Designing a minibinder for the Gammaproteobacteria UPF0250 protein SAMN02745752_02316

Target sequence: MQKPEANKQADQQNQSAATATSCAAENPPRIEFPCEYPIKVMGAAAPDFKACILDVLVQAETEYLHETVTVVDSKNGRFQSVRITIQAQSADHLSQLHEALRATGRVQMVL

Starting binder sequence: GEWVDVEIEAPSPAIYETAREILRDEFREQGLRPRFRFRRSPPRARVRFRRRSGSYEYEAPFFLQ

Folding the sequences together gives this model.
Amino acid sequence: MQKPEANKQADQQNQSAATATSCAAENPPRIEFPCEYPIKVMGAAAPDFKACILDVLVQAETEYLHETVTVVDSKNGRFQSVRITIQAQSADHLSQLHEALRATGRVQMVL
Amino acid sequence: GEWVDVEIEAPSPAIYETAREILRDEFREQGLRPRFRFRRSPPRARVRFRRRSGSYEYEAPFFLQ
Repeated sequence: MQKPEANKQADQQNQSAATATSCAAENPPRIEFPCEYPIKVMGAAAPDFKACILDVLVQAETEYLHETVTVVDSKNGRFQSVRITIQAQSADHLSQLHEALRATGRVQMVL
Repeated sequence: GEWVDVEIEAPSPAIYETAREILRDEFREQGLRPRFRFRRSPPRARVRFRRRSGSYEYEAPFFLQ
């Protein structure tokens, strides 16, 4: 999973200085915004799911790399993963984006 | 593949099973072998996981939807 390596140090309870950033290296002495931040947005599969997520990004003023957008179906087809690399401006920006995704009622998980 | 211990905190077994299904596919796509454990934690849900070869935890947003 791409996010475990990027967030590895941020999830450890001993990392007071690096807790907020998802662009972290293995030994993150400095993690700075803005950065390119890959996300996987997961929810119930639907014909309009990708469009829904991209609309949230636009309305939340979140720039993303259009060439990175992909959609992957779960093995049994019940869920879809929309994968996007965004330009993350700050930890607050990521928190606001997560809340906007949650507010759709269609997102089950963001990785 | 490498084993990953995955603890899913969820307010109900139904939400846990949904999260497990999503994460099982995700970890297997990356060549990992997840082992899941349910921990009931109302009123919120979150996912924590730890690789056995690398000691780290990751908290992902998990929405009650």

All structures and outcomes here are computed predictions, untested by experiment.

What follows from changing the binder's E to K at position 21, E to S at position 26 and E to I at position 59? On the binder's helix, E21 hydrogen-bonds to target N76, pairs with R78 and touches F79, while E26 pairs with target K40 and touches M42 and L111. Binder E59 has no steady partner.

Result: The mutant is predicted to destabilize the complex greatly, and it cannot be placed reliably. Losing the salt bridges and bringing a positive charge toward target R78 are plausible causes.

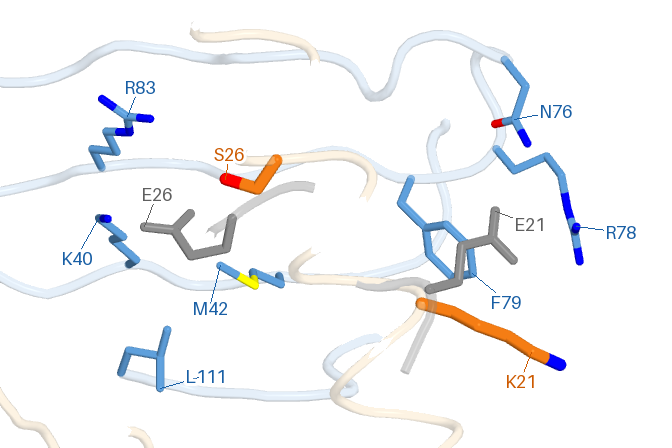
E to K at position 21 and E to S at position 26 near target K40 and R78, with old side chains gray, new ones orange and target residues blue. Throughout, dashed lines are the polar contacts of just the one model drawn; the text goes by what most predictions agree on, which may be fewer bonds.

How do L to I at position 23, Y to R at position 56 and F to D at position 63 fare? Binder L23, on the helix, touches target M109 and L111. In the binder's loops, Y56 grazes target P4 and E5, and F63 lies against target L101, R102, V107 and V110.

Result: They are computed to be strongly unfavorable, with no dependable pose. Aspartate probably suits the largely nonpolar site of F63 poorly, though its effect is not isolated.

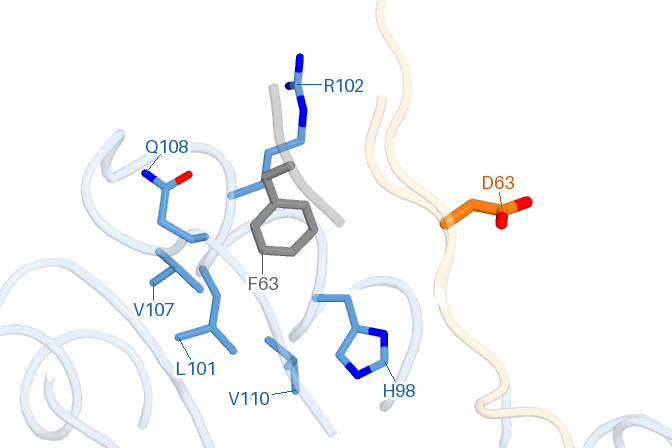
F to D at position 63, overlaid on the earlier pose beside target L101, V107 and V110.

What if L to I at position 23 comes with R to K at position 51 and F to P at position 63? Binder R51, on a strand, has no steady contact, while the F63 backbone hydrogen-bonds to target Q108.

Result: The predicted effect is strongly negative, and the placement is uncertain. Proline lacks both an aromatic ring and a backbone NH, and either loss could matter.

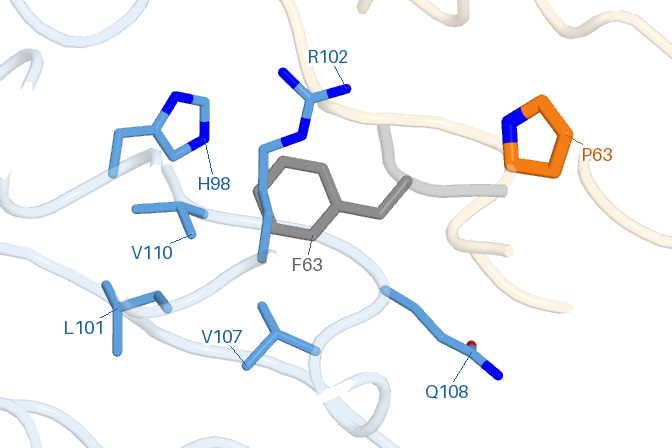
P replaces F at position 63 near target V107, Q108 and V110.

What comes of E to T at positions 21 and 57? Binder E21 engages target N76, R78 and F79, whereas loop residue E57 has no lasting partner.

Result: The pair is computed to be unfavorable and gives no reliable pose. Short, neutral threonine presumably cannot replace the salt bridge to target R78.

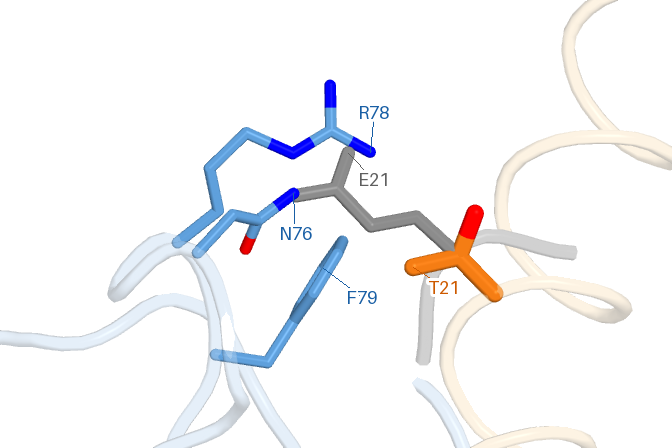
E to T at position 21 beside target N76, R78 and F79.

Does Q to F at position 65 matter? This terminal binder residue rests against target G105 and Q108.

Result: The predicted effect is neutral, so the starting sequence remains the working design. The binder shifts and F65 also reaches target R106, but binder Y58 leaves target K3, perhaps offsetting the gain.

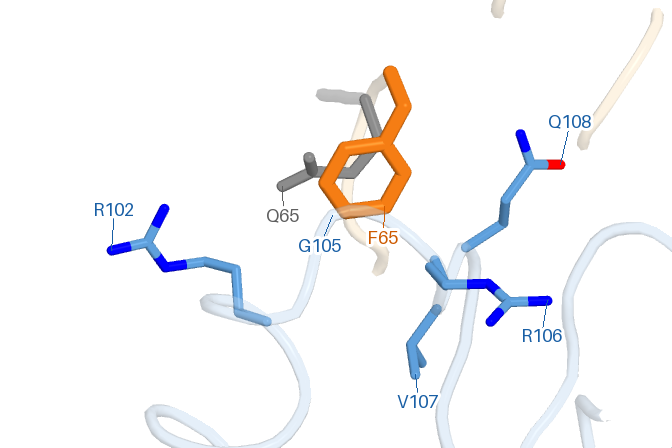
Q to F at position 65 beside target G105, R106 and Q108.

What about E to D at position 21, E to Y at position 29 and F to W at position 62? Binder E21 and E29 pair with target R78 and R83 respectively, and F62, in the binder's tail, touches target M109.

Result: A large destabilization is predicted, without a trustworthy pose. Disrupted salt bridges or the bulkier ring could be responsible.

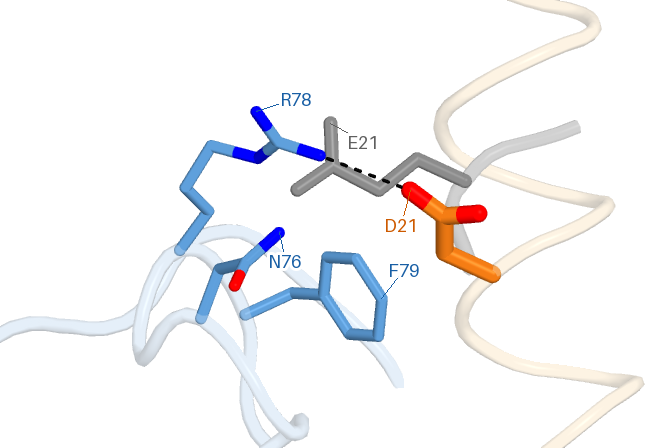
E to D at position 21 near target N76, R78 and F79.

How does Q to F at position 30 turn out? Q30, on the binder's helix, touches target M1.

Result: The mutation is predicted to destabilize the complex. No pose is reliable enough for contacts to explain why.

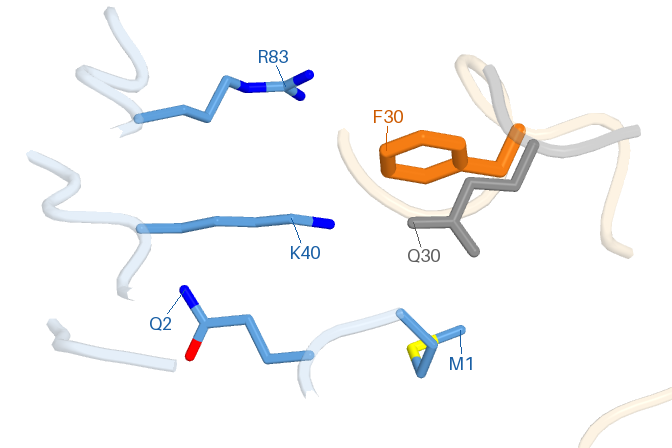
Q to F at position 30 with target M1, K40 and R83.

What happens with S to G at position 55 and Q to Y at position 65? Binder S55 sits in a loop without steady contacts, and Q65 touches target G105 and Q108.

Result: The mutant is predicted to stabilize the complex greatly and becomes the working design. Y65 lies against target R102, G105 and V107 and hydrogen-bonds to the backbones of R102 and V107. Binder G55 grazes target E26, and neighboring Y56 gains target N27, P28 and P29. Since phenylalanine at 65 is neutral, the tyrosine hydroxyl may be important, although glycine could also help by letting the loop settle.

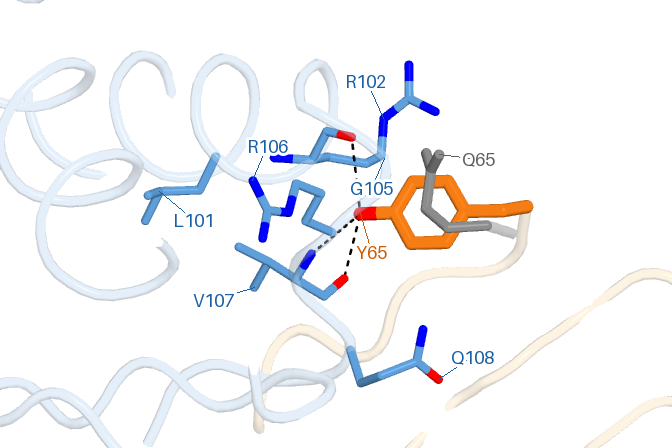
Q to Y at position 65 beside target R102, G105 and V107.

What do D to W at position 25, R to K at position 51 and Y to F at position 56 do? Binder D25, on the helix, hydrogen-bonds to the backbone of target K75, and R51 has no steady partner. Binder Y56 lies along target E26 to P29, bonding to the N27 backbone.

Result: Together they are computed to be strongly unfavorable. W25 spreads over the target's sheet, but the pose moves and F56 keeps no steady contact. Losing that loop anchor may outweigh the new packing.

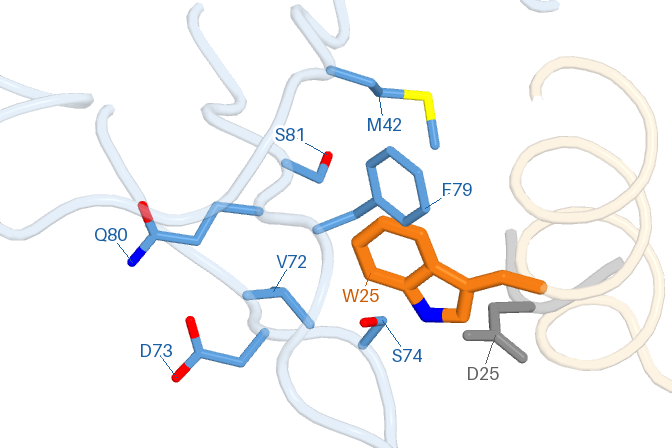
D to W at position 25 with target M42, V72 and F79.

How does the complex respond to E to D at position 21 and F to L at position 62? Binder E21 meets target N76, R78 and F79, and F62 meets target M109.

Result: The predicted effect is strongly negative. L62 retains target M109 in a shifted pose, while D21 loses its partners, suggesting that aspartate's shorter reach is costly.

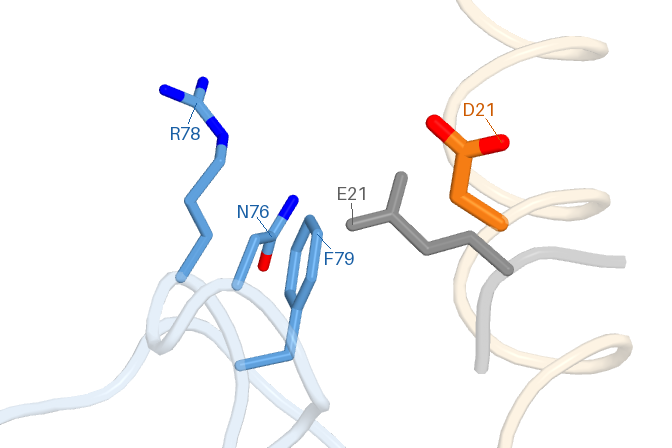
E to D at position 21 with target N76, R78 and F79.

What does I to L at position 22 do alone? On the binder's helix, I22 nestles against target M42, F79 and Q108.

Result: It is predicted to destabilize the complex greatly. The binder moves, L22 loses target Q108, and binder E26 loses target M42. Leucine's shape seems to fit poorly with the current neighbors.

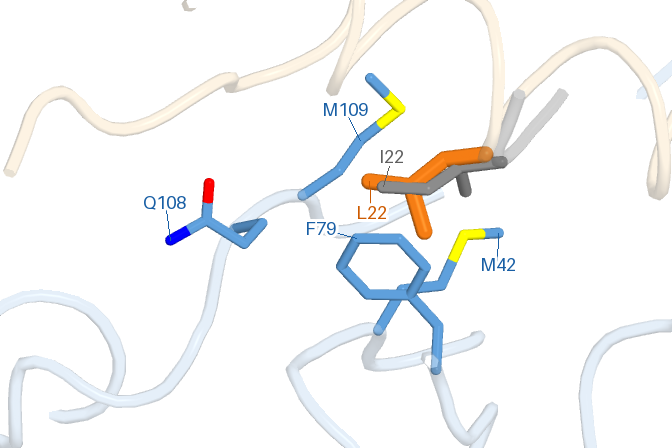
I to L at position 22 among target M42, F79 and Q108.

What if I to L at position 22 joins D to W at position 25 and E to Y at position 57? Binder I22 touches target M42, F79 and Q108, D25 bonds to target K75, and E57 brushes target K8.

Result: The combination is computed to be favorable, and all three mutations enter the working design. In a shifted pose, W25 covers target M42, V72 to S74 and F79 to S81. L22 keeps isoleucine's partners and adds target M109, while Y57 only skims target A25. Tryptophan's broad ring may seat the helix so that leucine fits, but no mutation can be credited alone.

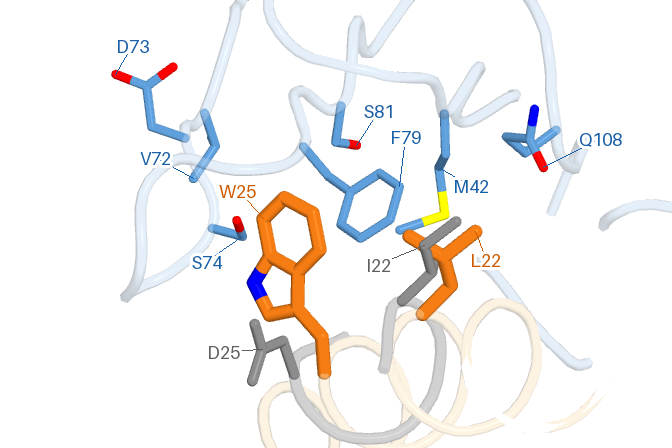
I to L at position 22 and D to W at position 25 near target M42, V72 and F79.

Do R to T at position 48 and F to M at position 49 make a difference? On this binder strand, R48 has no steady contact and F49 only grazes target L111.

Result: A strongly negative effect is predicted. Neither new residue holds the target, and binder Y56, Y58 and P61 lose contacts as the pose shifts. The strand may support the interface indirectly.

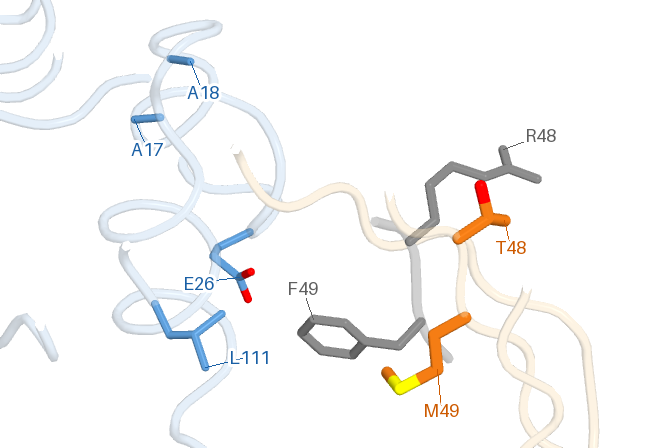
R to T at position 48 and F to M at position 49 with target A17, A18 and L111.

What follows E to D at position 21, L to H at position 32 and R to H at position 48? Of these binder residues, only E21 steadily contacts the target, at N76, R78 and F79.

Result: The mutant is computed to be highly unfavorable. D21 keeps target R78 and F79 but loses N76. The shifted pose also brings binder R46 near target R102, so charge repulsion may add to the cost of the shorter side chain.

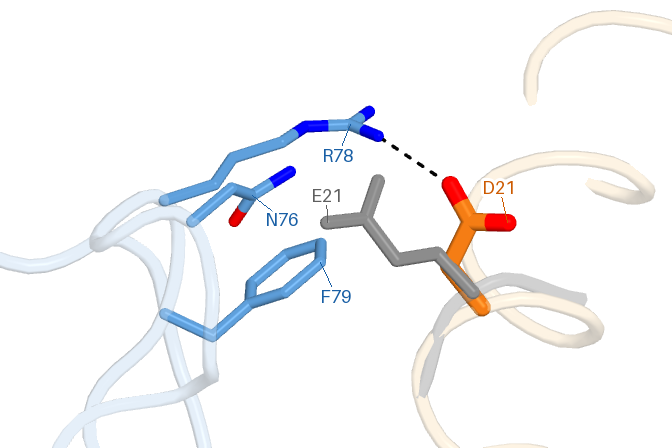
E to D at position 21 alongside target N76, R78 and F79.

How does R to K at position 51 fare by itself? In the working design, binder R51 now forms salt bridges with target E5 and D11.

Result: The complex is predicted to be greatly destabilized. K51 has no steady partner, and binder Y56 and Y58 lose contacts. Arginine's longer, forked side chain may matter beyond its charge, though these bridges cannot explain the earlier K51 mutants, whose parents lack them.

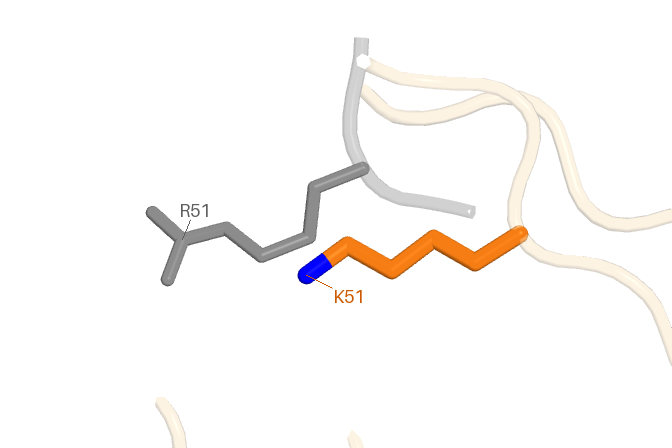
R to K at position 51, with the old binder overlaid on the new pose and no target residue close enough to draw.

What is the effect of L to A at position 64? L64, in the binder's tail, only brushes target R102.

Result: The predicted effect is positive, and A64 joins the working design. Alanine makes no steady contact, and binder F63 loses target V110 as the pose shifts. The contacts do not explain the gain.

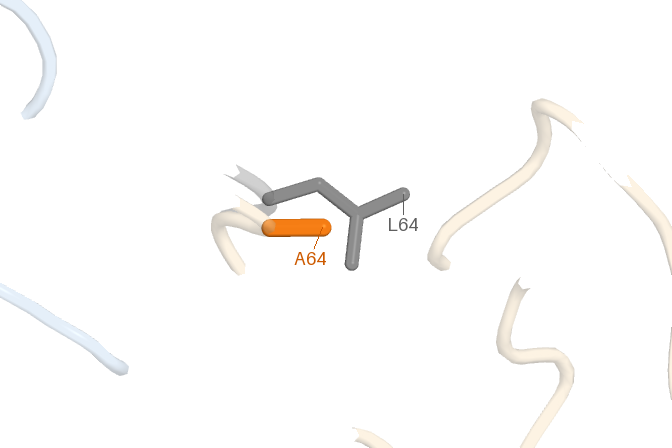
L to A at position 64, with no target residue near enough to show.

What comes of Y to M at position 58, E to D at position 59 and Y to E at position 65? On a binder strand, Y58 touches target K8 and E59 grazes target N7. Binder Y65 holds target R102, G105 and V107.

Result: The mutant is computed to be strongly unfavorable. M58 and D59 have no steady contacts, and E65 merely skims target Q108. Losing the tyrosines' packing and the Y65 hydrogen bonds is the likely cause.

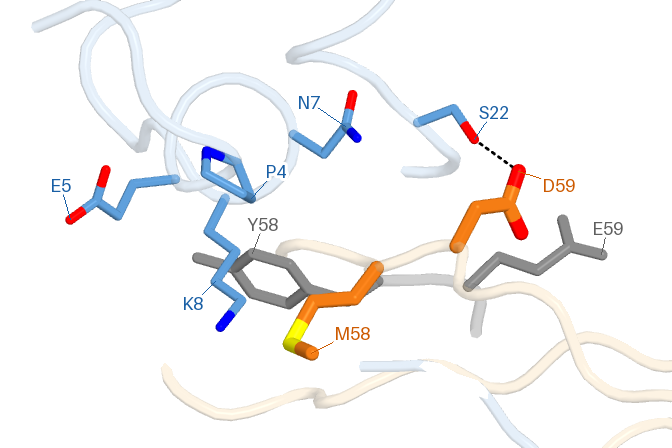
Y to M at position 58 and E to D at position 59 near target N7 and K8.

The best design carries G55, Y65, L22, W25, Y57 and A64, and is predicted to form a far more favorable complex than the start, with a confidently modelled interface: GEWVDVEIEAPSPAIYETARELLRWEFREQGLRPRFRFRRSPPRARVRFRRRSGGYYYEAPFFAY

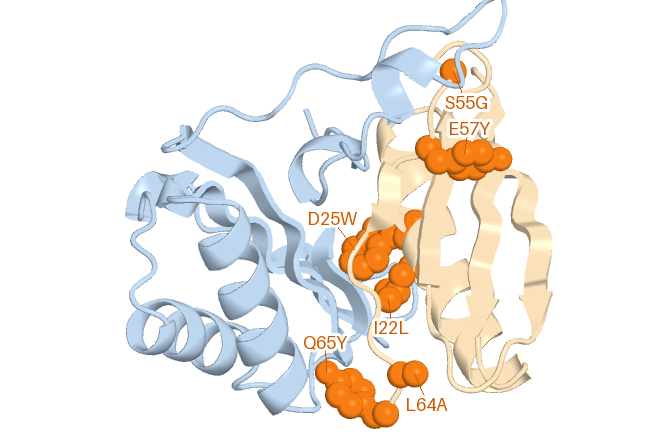
The final complex, with the target pale blue, the binder pale orange and side chains that differ from the start as orange spheres.

The predictions favor a binder helix that lays nonpolar L22, L23 and W25 over target M42, F79, M109 and L111, with L22 and W25 favored only when introduced together alongside Y57. Around them, binder glutamates 21, 26 and 29 meet target R78, K40 and R83. In the binder's tail, P61 and F63 form backbone hydrogen bonds with target V110 and Q108, F62 and F63 supply aromatic packing, and Y65 offers both a ring and a hydroxyl near target R102 and V107.

The predictions also favor keeping binder R51 and Y56, and probably R48 and F49. They disfavor mutants that shorten E21 or remove its negative charge, place an acid at 63 or 65, or put proline at 63, although each of those mutations appears only in combination with others.